The target was a DUF3237 domain-containing protein from Betaproteobacteria, possibly a single domain of a longer chain. The binder was a helical minibinder of 67 residues.

Target sequence: MNTRILPMTALLISSLVALSTAHAASAPVCPFSADELKAQLGQTFAAGTPGEGIIGKGCVYKGKDLKLLVDAGPLPAPTAEQWRKMSTPPGTQWKAAAGDPNKALHEIPPTGVSPFPNISYERGGWLVNVRVLGVAPAAVADWNKKLLKLRRIP

Starting binder: SKEDRRQFQDTMIVLIRGLIKAAEKKGLLKEARDVAKMVDKIEGAPEPTWEGNVKLYDAFNFLRFIL

This is the structural model for those sequences.
């Protein structure tokens, strides 16, 4: 009698752990910590807050006179190329990050649009866009290199 | 091409109007109003233009920066 109760209690604990794991799989809205952004980008950011995304859930990280924006989610079009074409002005070019494991791209906006650091890649059925607003044009190339080092998500 | 400019304009107007609502909800009323006027002017033009496409994209980035 008492021996059966102990095994059943252990199974219930295991079930609760499984439910907690499933709940954790719905992931926080903001994928990066402030510490990890400081380590990878060399800048102090506030903790991320939910923002507006056009792919999926957006997240905003406030820095000194700049913002890092994450927009990521399940691919919202048949291909990433189709989505990028629809969501950027005609004349936008896309530069491959050489040797990148996710074939990450940098958006090069057309003449008349202010350039900004950015990275775009596909992973795990998601399209992930990260961009930094408020960066001087002369610093964009250096920032693009830093963005390649960010942890890939989902 | 004219078709590409039309497609981009239509897509951007939908996305920007969503961001205008978010800006209004945050109390950024002047910014929302200024962008809404610009969007309405571009939408009302008989043909989509390069300059209109650039302005829409800049407004999109601006709204995301302030939100």
């Amino acid at each position: 009698m008492n021996t059966r109760i102990l095994p059943m209690t252990a199974l219930l604990i295991s079930s609760l752990v499984a439910l907690s794991t499933a709940h954790a799989a719905s992931a926080p809205v903001c994928p990066f910590s402030a510490d990890e952004l400081k380590a990878q980008l060399g800048q102090t950011f506030a903790a991320g807050t939910p923002g507006e995304g056009i792919i999926g859930k957006g997240c905003v990280y406030k820095g000194k006179d700049l913002k890092l924006l994450v927009d990521a989610g399940p691919l919202p079009a048949p291909t990433a190329e189709q989505w990028r074409k629809m969501s950027t002005p005609p004349g936008t070019q896309w530069k491959a990050a050489a040797g990148d494991p996710n074939k990450a791209l940098h958006e090069i906006p057309p003449t008349g649009v202010s350039p900004f650091p950015n990275i775009s890649y596909e992973r795990g059925g998601w399209l992930v866009n990260v961009r930094v607003l408020g960066v001087a044009p002369a610093a964009v190339a250096d920032w693009n290199k830093k963005l390649l080092k960010l942890r890939r998500i989902p | 091409s004219k078709e590409d400019r039309r497609q981009f304009q239509d897509t951007m107007i939908v996305l920007i109007r969503g961001l205008i609502k978010a800006a209004e909800k945050k109390g950024l009323l002047k910014e929302a109003r200024d962008v809404a006027k610009m969007v309405d002017k571009i939408e009302g033009a008989p043909e989509p233009t390069w300059e209109g496409n650039v302005k829409l994209y800049d407004a999109f980035n601006f709204l995301r920066f302030i939100l």

The site on the target combined a helix carrying W83, K85, M86 and S87, proline-rich loops carrying P89, P90, P110, V113 and F116, and strands presenting K67, L69, D71, E107, R131 and L133, with I54 in a further loop. The binder met it with helices 1 and 3, and the starting sequence served as the first working design. All structures and binding effects described here were computed, and none was measured.

## Trial 1: I66S/L67K

With I66S/L67K, predicted affinity fell sharply relative to the working design. Both residues, at the binder's C-terminus, had only grazed target K67, and the variant could not be placed reliably on the target. Such light contacts did not explain the loss, though removing two nonpolar side chains may have unsettled the end of helix 3.

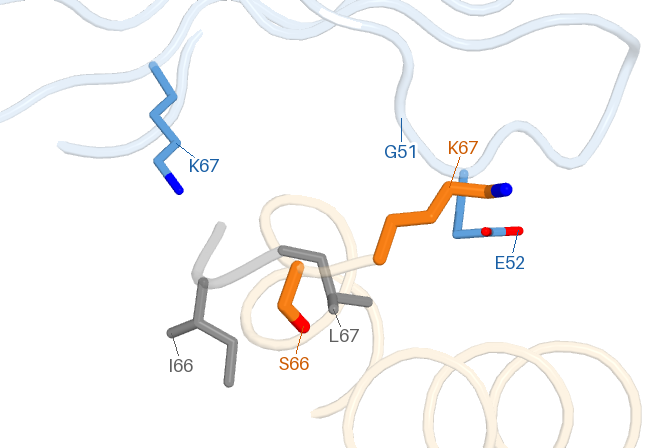
I66S/L67K overlaid on the earlier pose near target E52 and K67, with old side chains gray, new ones orange and target residues blue. Throughout, dashed lines are the polar contacts of just the one model drawn; the text goes by what most predictions agree on, which may be fewer bonds.

## Trial 2: N61S

N61S was predicted to leave the binder far less able to bind. Binder N61, in helix 3, had hydrogen-bonded to target R131, and with serine no dependable pose emerged. Serine is also polar, but was probably too short to reach the arginine.

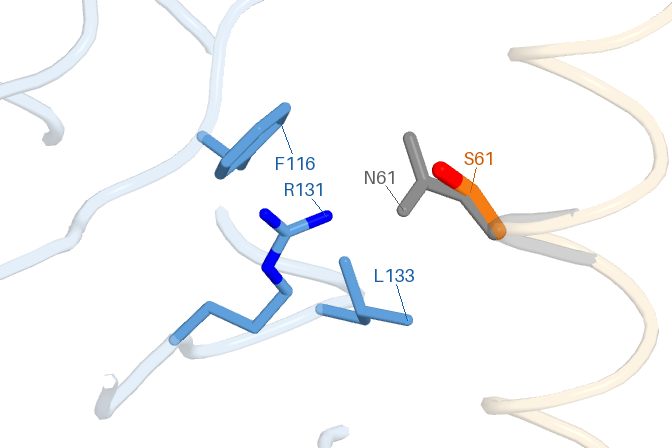
N61S overlaid on the earlier pose, with target F116, R131 and L133.

## Trial 3: Y57K

Against the working design, Y57K lost heavily on predicted affinity. The binder's helix 3 tyrosine had rested against target T88, P89, V113 and F116 while hydrogen-bonding to E107 and R131. The lysine variant had no convincing placement, plausibly because a flexible, charged chain could not replace a flat ring with a polar tip.

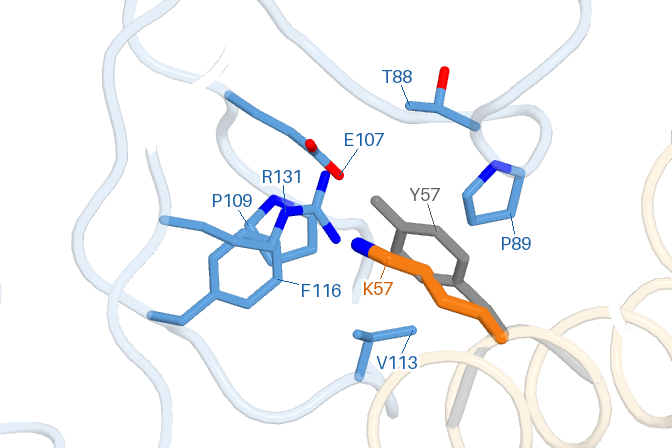
Y57K overlaid on the earlier pose, among target P89, E107, V113, F116 and R131.

## Trial 4: V35I/F60L

The affinity of V35I/F60L was estimated to be higher than that of the working design, and both edits were carried forward. Binder position 35, in helix 2, made no lasting target contact before or after. In helix 3, F60 had touched target I54, whereas L60 did not do so steadily in this model.

Elsewhere, binder W50 gained a hydrogen bond to the backbone of target P90, and binder V54 and D58 met target P110 and V113, respectively. Binder F8 let go of target P90, and binder L19 of target E52. The benefit may have come from helix 3 settling differently, but neither edit could be credited alone.

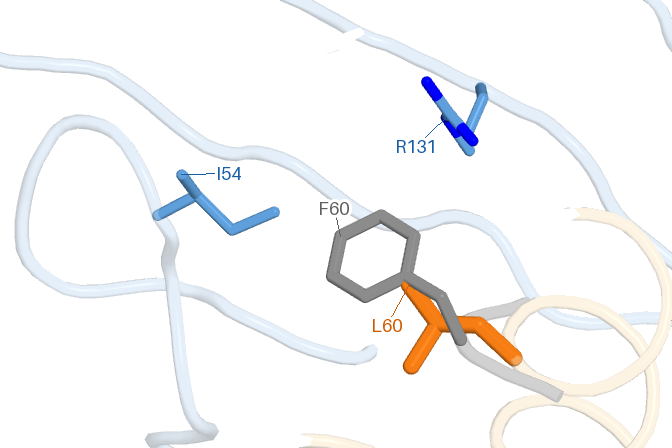
F60L with target I54 and R131.

## Trial 5: F8Y

Modelled in complex with the target, F8Y appeared to be a much weaker binder. Tyrosine kept this helix 1 position against target S87, T88 and P89. Binder L19 regained target E52, while binder R64 lost a hydrogen bond to the backbone of target K67. These changes hardly accounted for the drop; perhaps the snug setting had no place for an added hydroxyl.

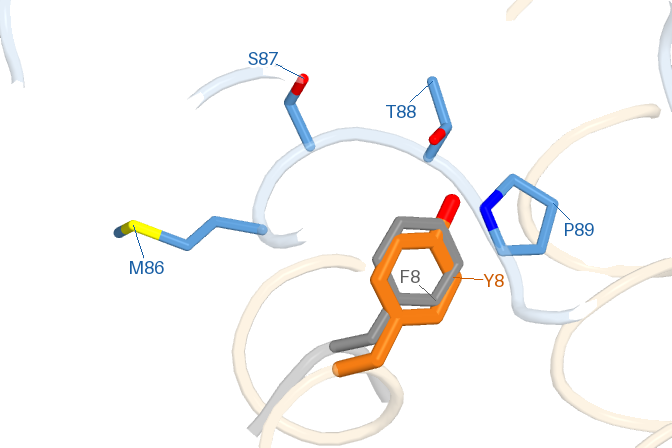
F8Y beside target M86, S87, T88 and P89.

## Trial 6: L67F

L67F was predicted to bind far more loosely than the working design. The binder's last residue kept its backbone hydrogen bond to target K67, although binder W50 lost its bond to the backbone of target P90. The larger side chain added no contact, and the size of the loss remained unexplained.

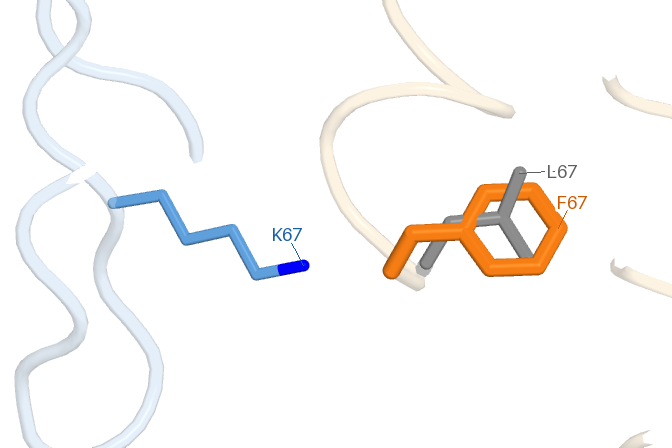
L67F beside target K67.

## Trial 7: R5D

With R5D, predicted affinity rose, and the edit joined V35I/F60L in the working design. Arginine and aspartate alike only brushed target P90. Further along helix 1, however, binder Q7 gained contact with target M86, binder F8 with P90, and binder T11 with W83. Binder W50 and N53 drew away from target P90.

The effect was therefore probably indirect. A negative charge near a helix's N-terminus tends to stabilize it, which may have helped helix 1 sit against the target.

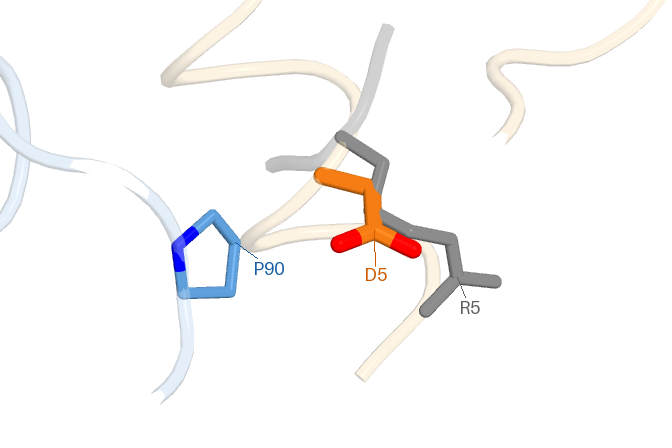
R5D near target P90.

## Trial 8: D5L/F8V

D5L/F8V was expected to leave the binder much less able to bind. Binder L5 now leaned on target P90, but V8 reached only M86 and T88, where phenylalanine had spanned S87 through P90. The pose shifted, binder T11 left target W83 and M86, and binder Y57 left target F116. Valine was probably too small, though the two edits were not separated.

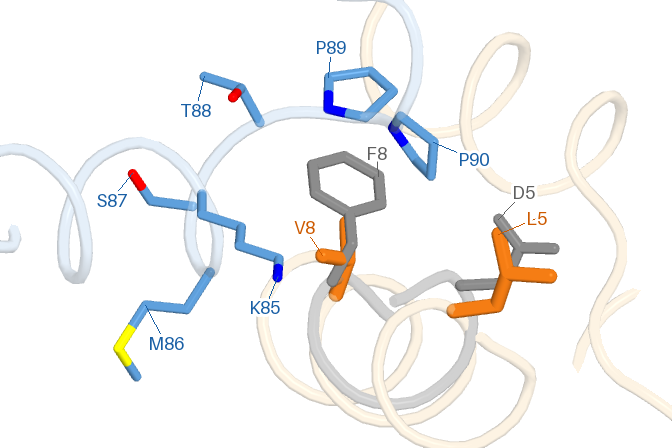
D5L/F8V along the target stretch from K85 to P90.

## Trial 9: L15V

Against the working design, L15V lost on predicted affinity. Binder L15, in helix 1, had bridged target I54 and W83, whereas valine held neither, and binder T11 slipped off target W83 and M86. New helix 3 contacts did not compensate. Leucine's reach seemed to matter.

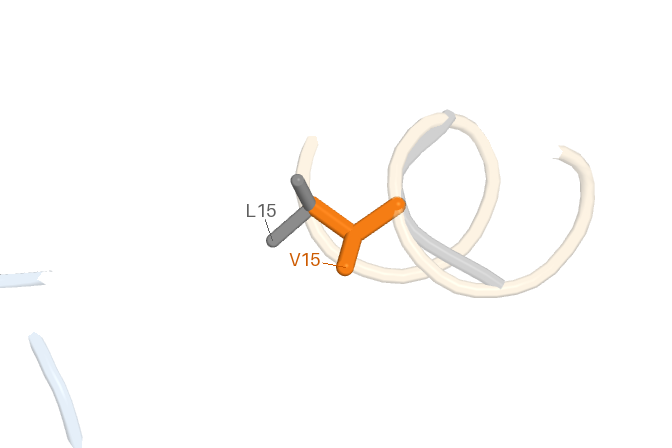
L15V with the old binder overlaid on the new pose and no target residue close enough to draw.

## Trial 10: F8M

The affinity of F8M was estimated to be far below that of the working design. Methionine kept target S87, T88 and P89 but traded P90 for M86, and binder T11 again lost target W83 and M86. Being large and nonpolar was apparently insufficient, since a flexible chain lacks the flat face that a ring offers to prolines.

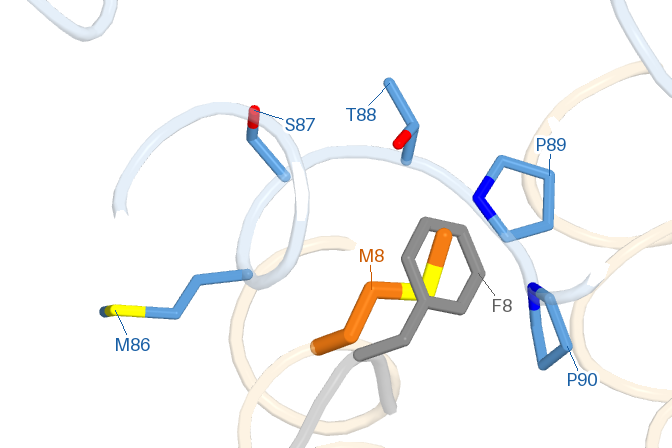
F8M along the target stretch from M86 to P90.

## Trial 11: Y57H/F65D

In the model, Y57H/F65D appeared to be a far weaker binder, and its placement was uncertain. The edits shortened the ring that had reached target E107 and R131, and put a charge where binder F65 had lain against target L66, K67 and L133. Either helix 3 change could have been responsible.

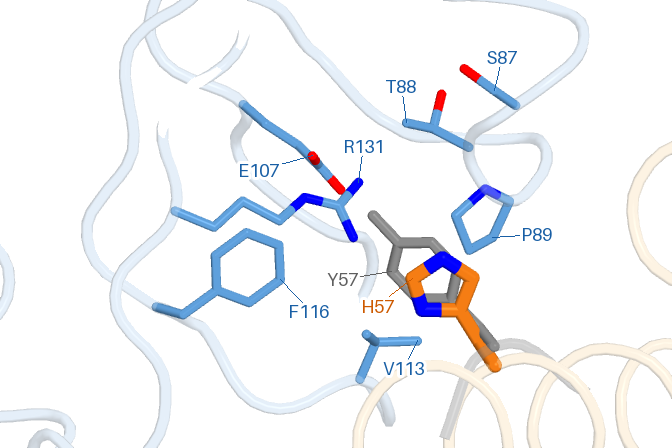
Y57H overlaid on the earlier pose, with target P89, E107, F116 and R131.

## Trial 12: L19Q/R64N

L19Q/R64N was predicted to bind about as tightly as the working design and was not kept. In helix 1, binder Q19 only skimmed target E52, which leucine had rested against. In helix 3, binder N64 kept target L69 but gave up arginine's contact with I54 and salt bridge to D71.

Binder Y57 also lost its hydrogen bond to target R131, while binder N61 gained contact with target F116. The salt bridge seemed dispensable here, although offsetting effects could not be excluded.

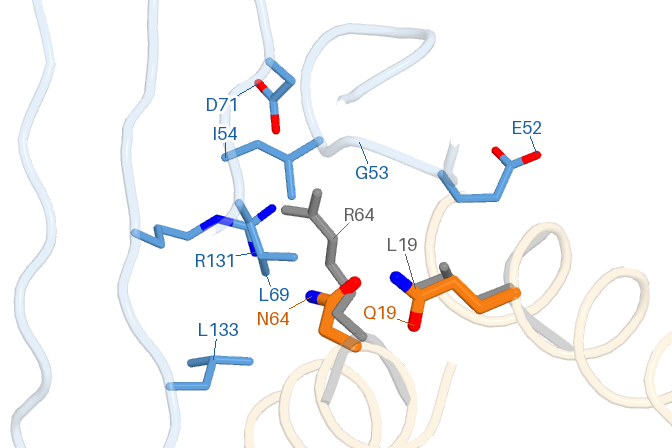
L19Q/R64N with target E52, I54, L69 and D71.

## Trial 13: F8K/Y57F

With F8K/Y57F, predicted affinity fell steeply, and no trustworthy pose was found. Binder position 8 offered a charge in place of the ring that had covered target S87 through P90. Position 57 lost the hydroxyl that had bonded to target E107 and R131. Their separate costs were unknown.

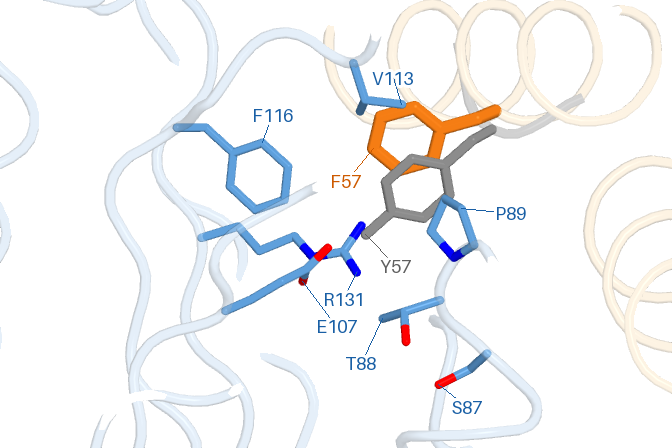
Y57F overlaid on the earlier pose, with target P89, E107, F116 and R131.

## Trial 14: Q7W/Y57I

Q7W/Y57I was predicted to leave the binder far less able to bind, and no clear binding arrangement emerged. Bulky tryptophan replaced the binder glutamine beside target M86, while isoleucine removed both ring and hydroxyl at binder position 57. Given Y57K, the latter was the likelier cause, though this pair could not establish it.

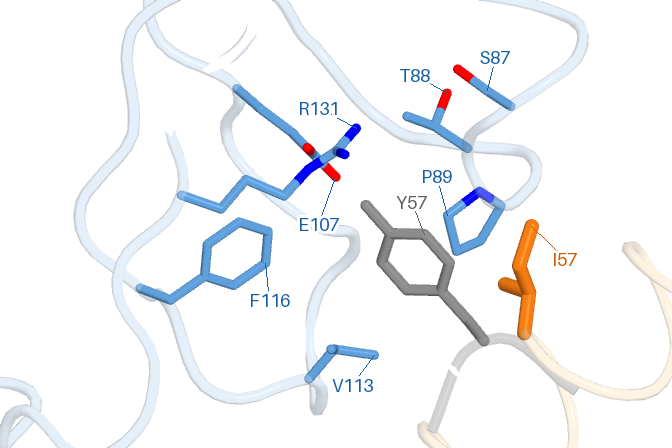
Y57I among target P89, E107, V113, F116 and R131.

## Trial 15: Q7S

Against the working design, Q7S lost by a wide margin on predicted affinity. Serine scarcely reached target M86, which glutamine had lain against. Binder T11 also lost target W83, and binder N61 lost target L133. Glutamine's length may have helped support helix 1, as even a polar side chain can pack through its carbon stem.

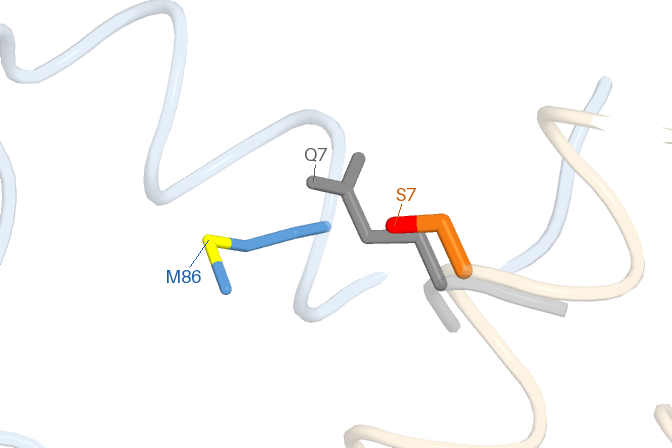
Q7S beside target M86.

## Trial 16: Q7I/L15I

The affinity of Q7I/L15I was estimated to be lower than that of the working design. Binder I7 still met target M86, but binder I15 kept only target I54 and lost W83. Binder T11 came off target W83 and M86. The resemblance to L15V suggested that branching near the backbone suited position 15 poorly, although Q7I may have contributed.

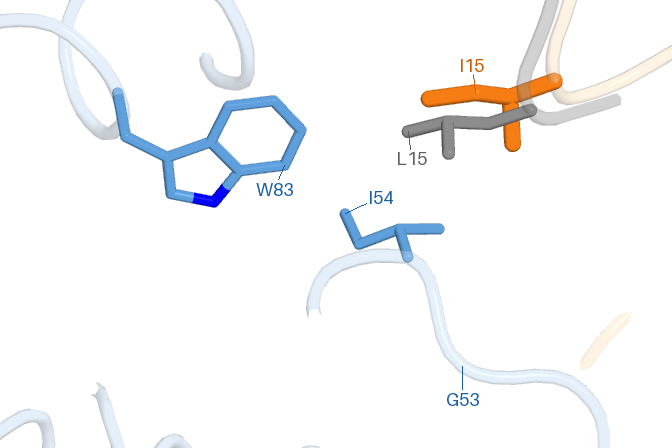
L15I with target G53, I54 and W83.

## Trial 17: Y57A

Modelled with the target, Y57A appeared to be a much weaker binder. Alanine retained only target P89 from tyrosine's contacts and could not hydrogen-bond to E107 or R131. The pose shifted, breaking the salt bridge from binder D4 to target K85 and loosening binder Q7 and F8. The tyrosine thus seemed to help position the whole binder.

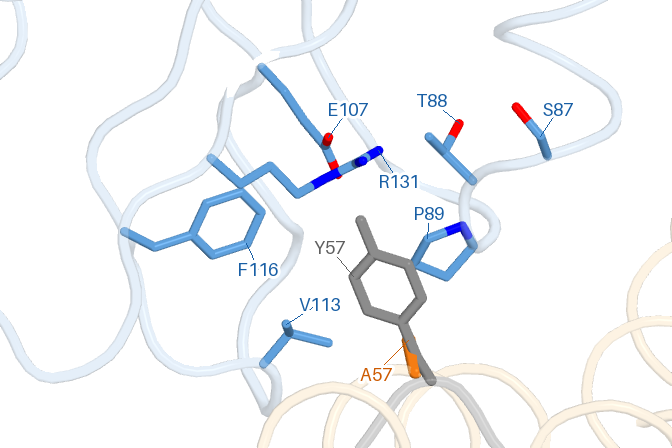
Y57A among target P89, E107, V113, F116 and R131.

## Trial 18: L15H/L67F

L15H/L67F was predicted to bind far more loosely. Binder H15 kept target I54 but lost W83, while binder F67 made a backbone hydrogen bond to target K67. The pose moved, and binder T11 again left target W83 and M86. L67F had already fared badly alone in an earlier background, so histidine's share was unclear.

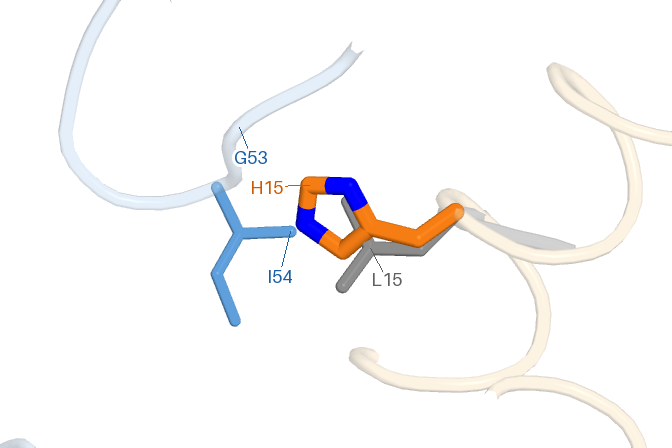
L15H near target G53 and I54, with the old binder overlaid on the new pose.

## Trial 19: L19I/Y57F

With L19I/Y57F, predicted affinity dropped greatly. Binder I19 lost target E52. Binder F57 still lay against target P89, V113 and F116, but lost T88 and the hydrogen bonds to E107 and R131. The pose shifted and helix 1 shed contacts. Since position 19 had tolerated glutamine in trial 12, the missing hydroxyl was the stronger suspect, though Y57F was never tried alone.

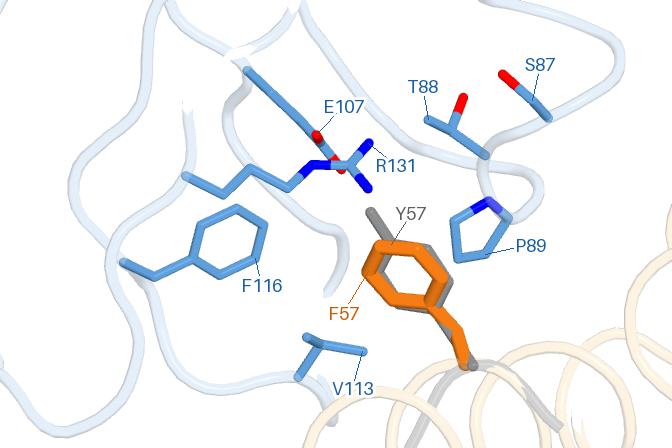
Y57F with target T88, P89, E107, F116 and R131.

## What the target wanted

The best design was R5D/V35I/F60L, from trial 7. It was predicted to bind far better than the starting design, with a confidently modelled interface in which binder L60 did touch target I54.

Final binder: SKEDDRQFQDTMIVLIRGLIKAAEKKGLLKEARDIAKMVDKIEGAPEPTWEGNVKLYDALNFLRFIL

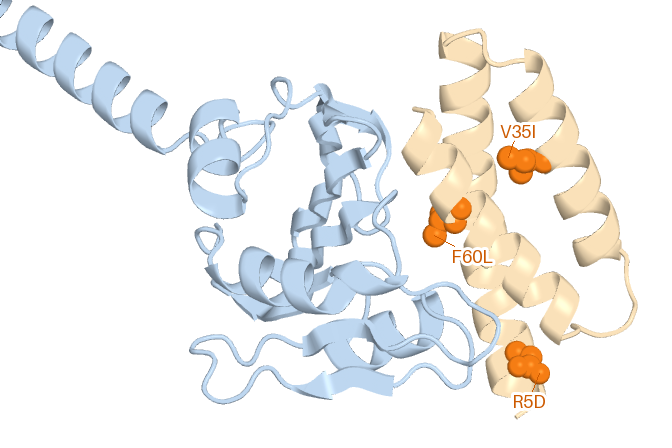
The final complex, with the target pale blue, the binder pale orange and the side chains changed from the start as orange spheres.

On binder helix 3, the predictions favored tyrosine at 57, with its ring against target P89, V113 and F116 and its hydroxyl toward E107 and R131. They also favored asparagine at 61, long enough to reach target R131. Binder F65 covered target L66 and L133, and binder W50 met the proline-rich loops, though neither was tested alone.

On binder helix 1, they favored phenylalanine at 8 along target S87 through P90, glutamine at 7 against M86, and leucine at 15 between I54 and W83. Loss of binder T11's contact with target W83 often accompanied weaker predicted binding. Binder positions 19 and 64 looked more forgiving.

The predictions argued against shortening binder residues 7, 15 or 61, replacing the rings at 8 or 57 even with close relatives, and making the C-terminus polar or bulkier. The modelled gains came from aspartate at 5 and from isoleucine at 35 paired with leucine at 60, edits that left the central side chains intact and seemingly improved how they sat on the target.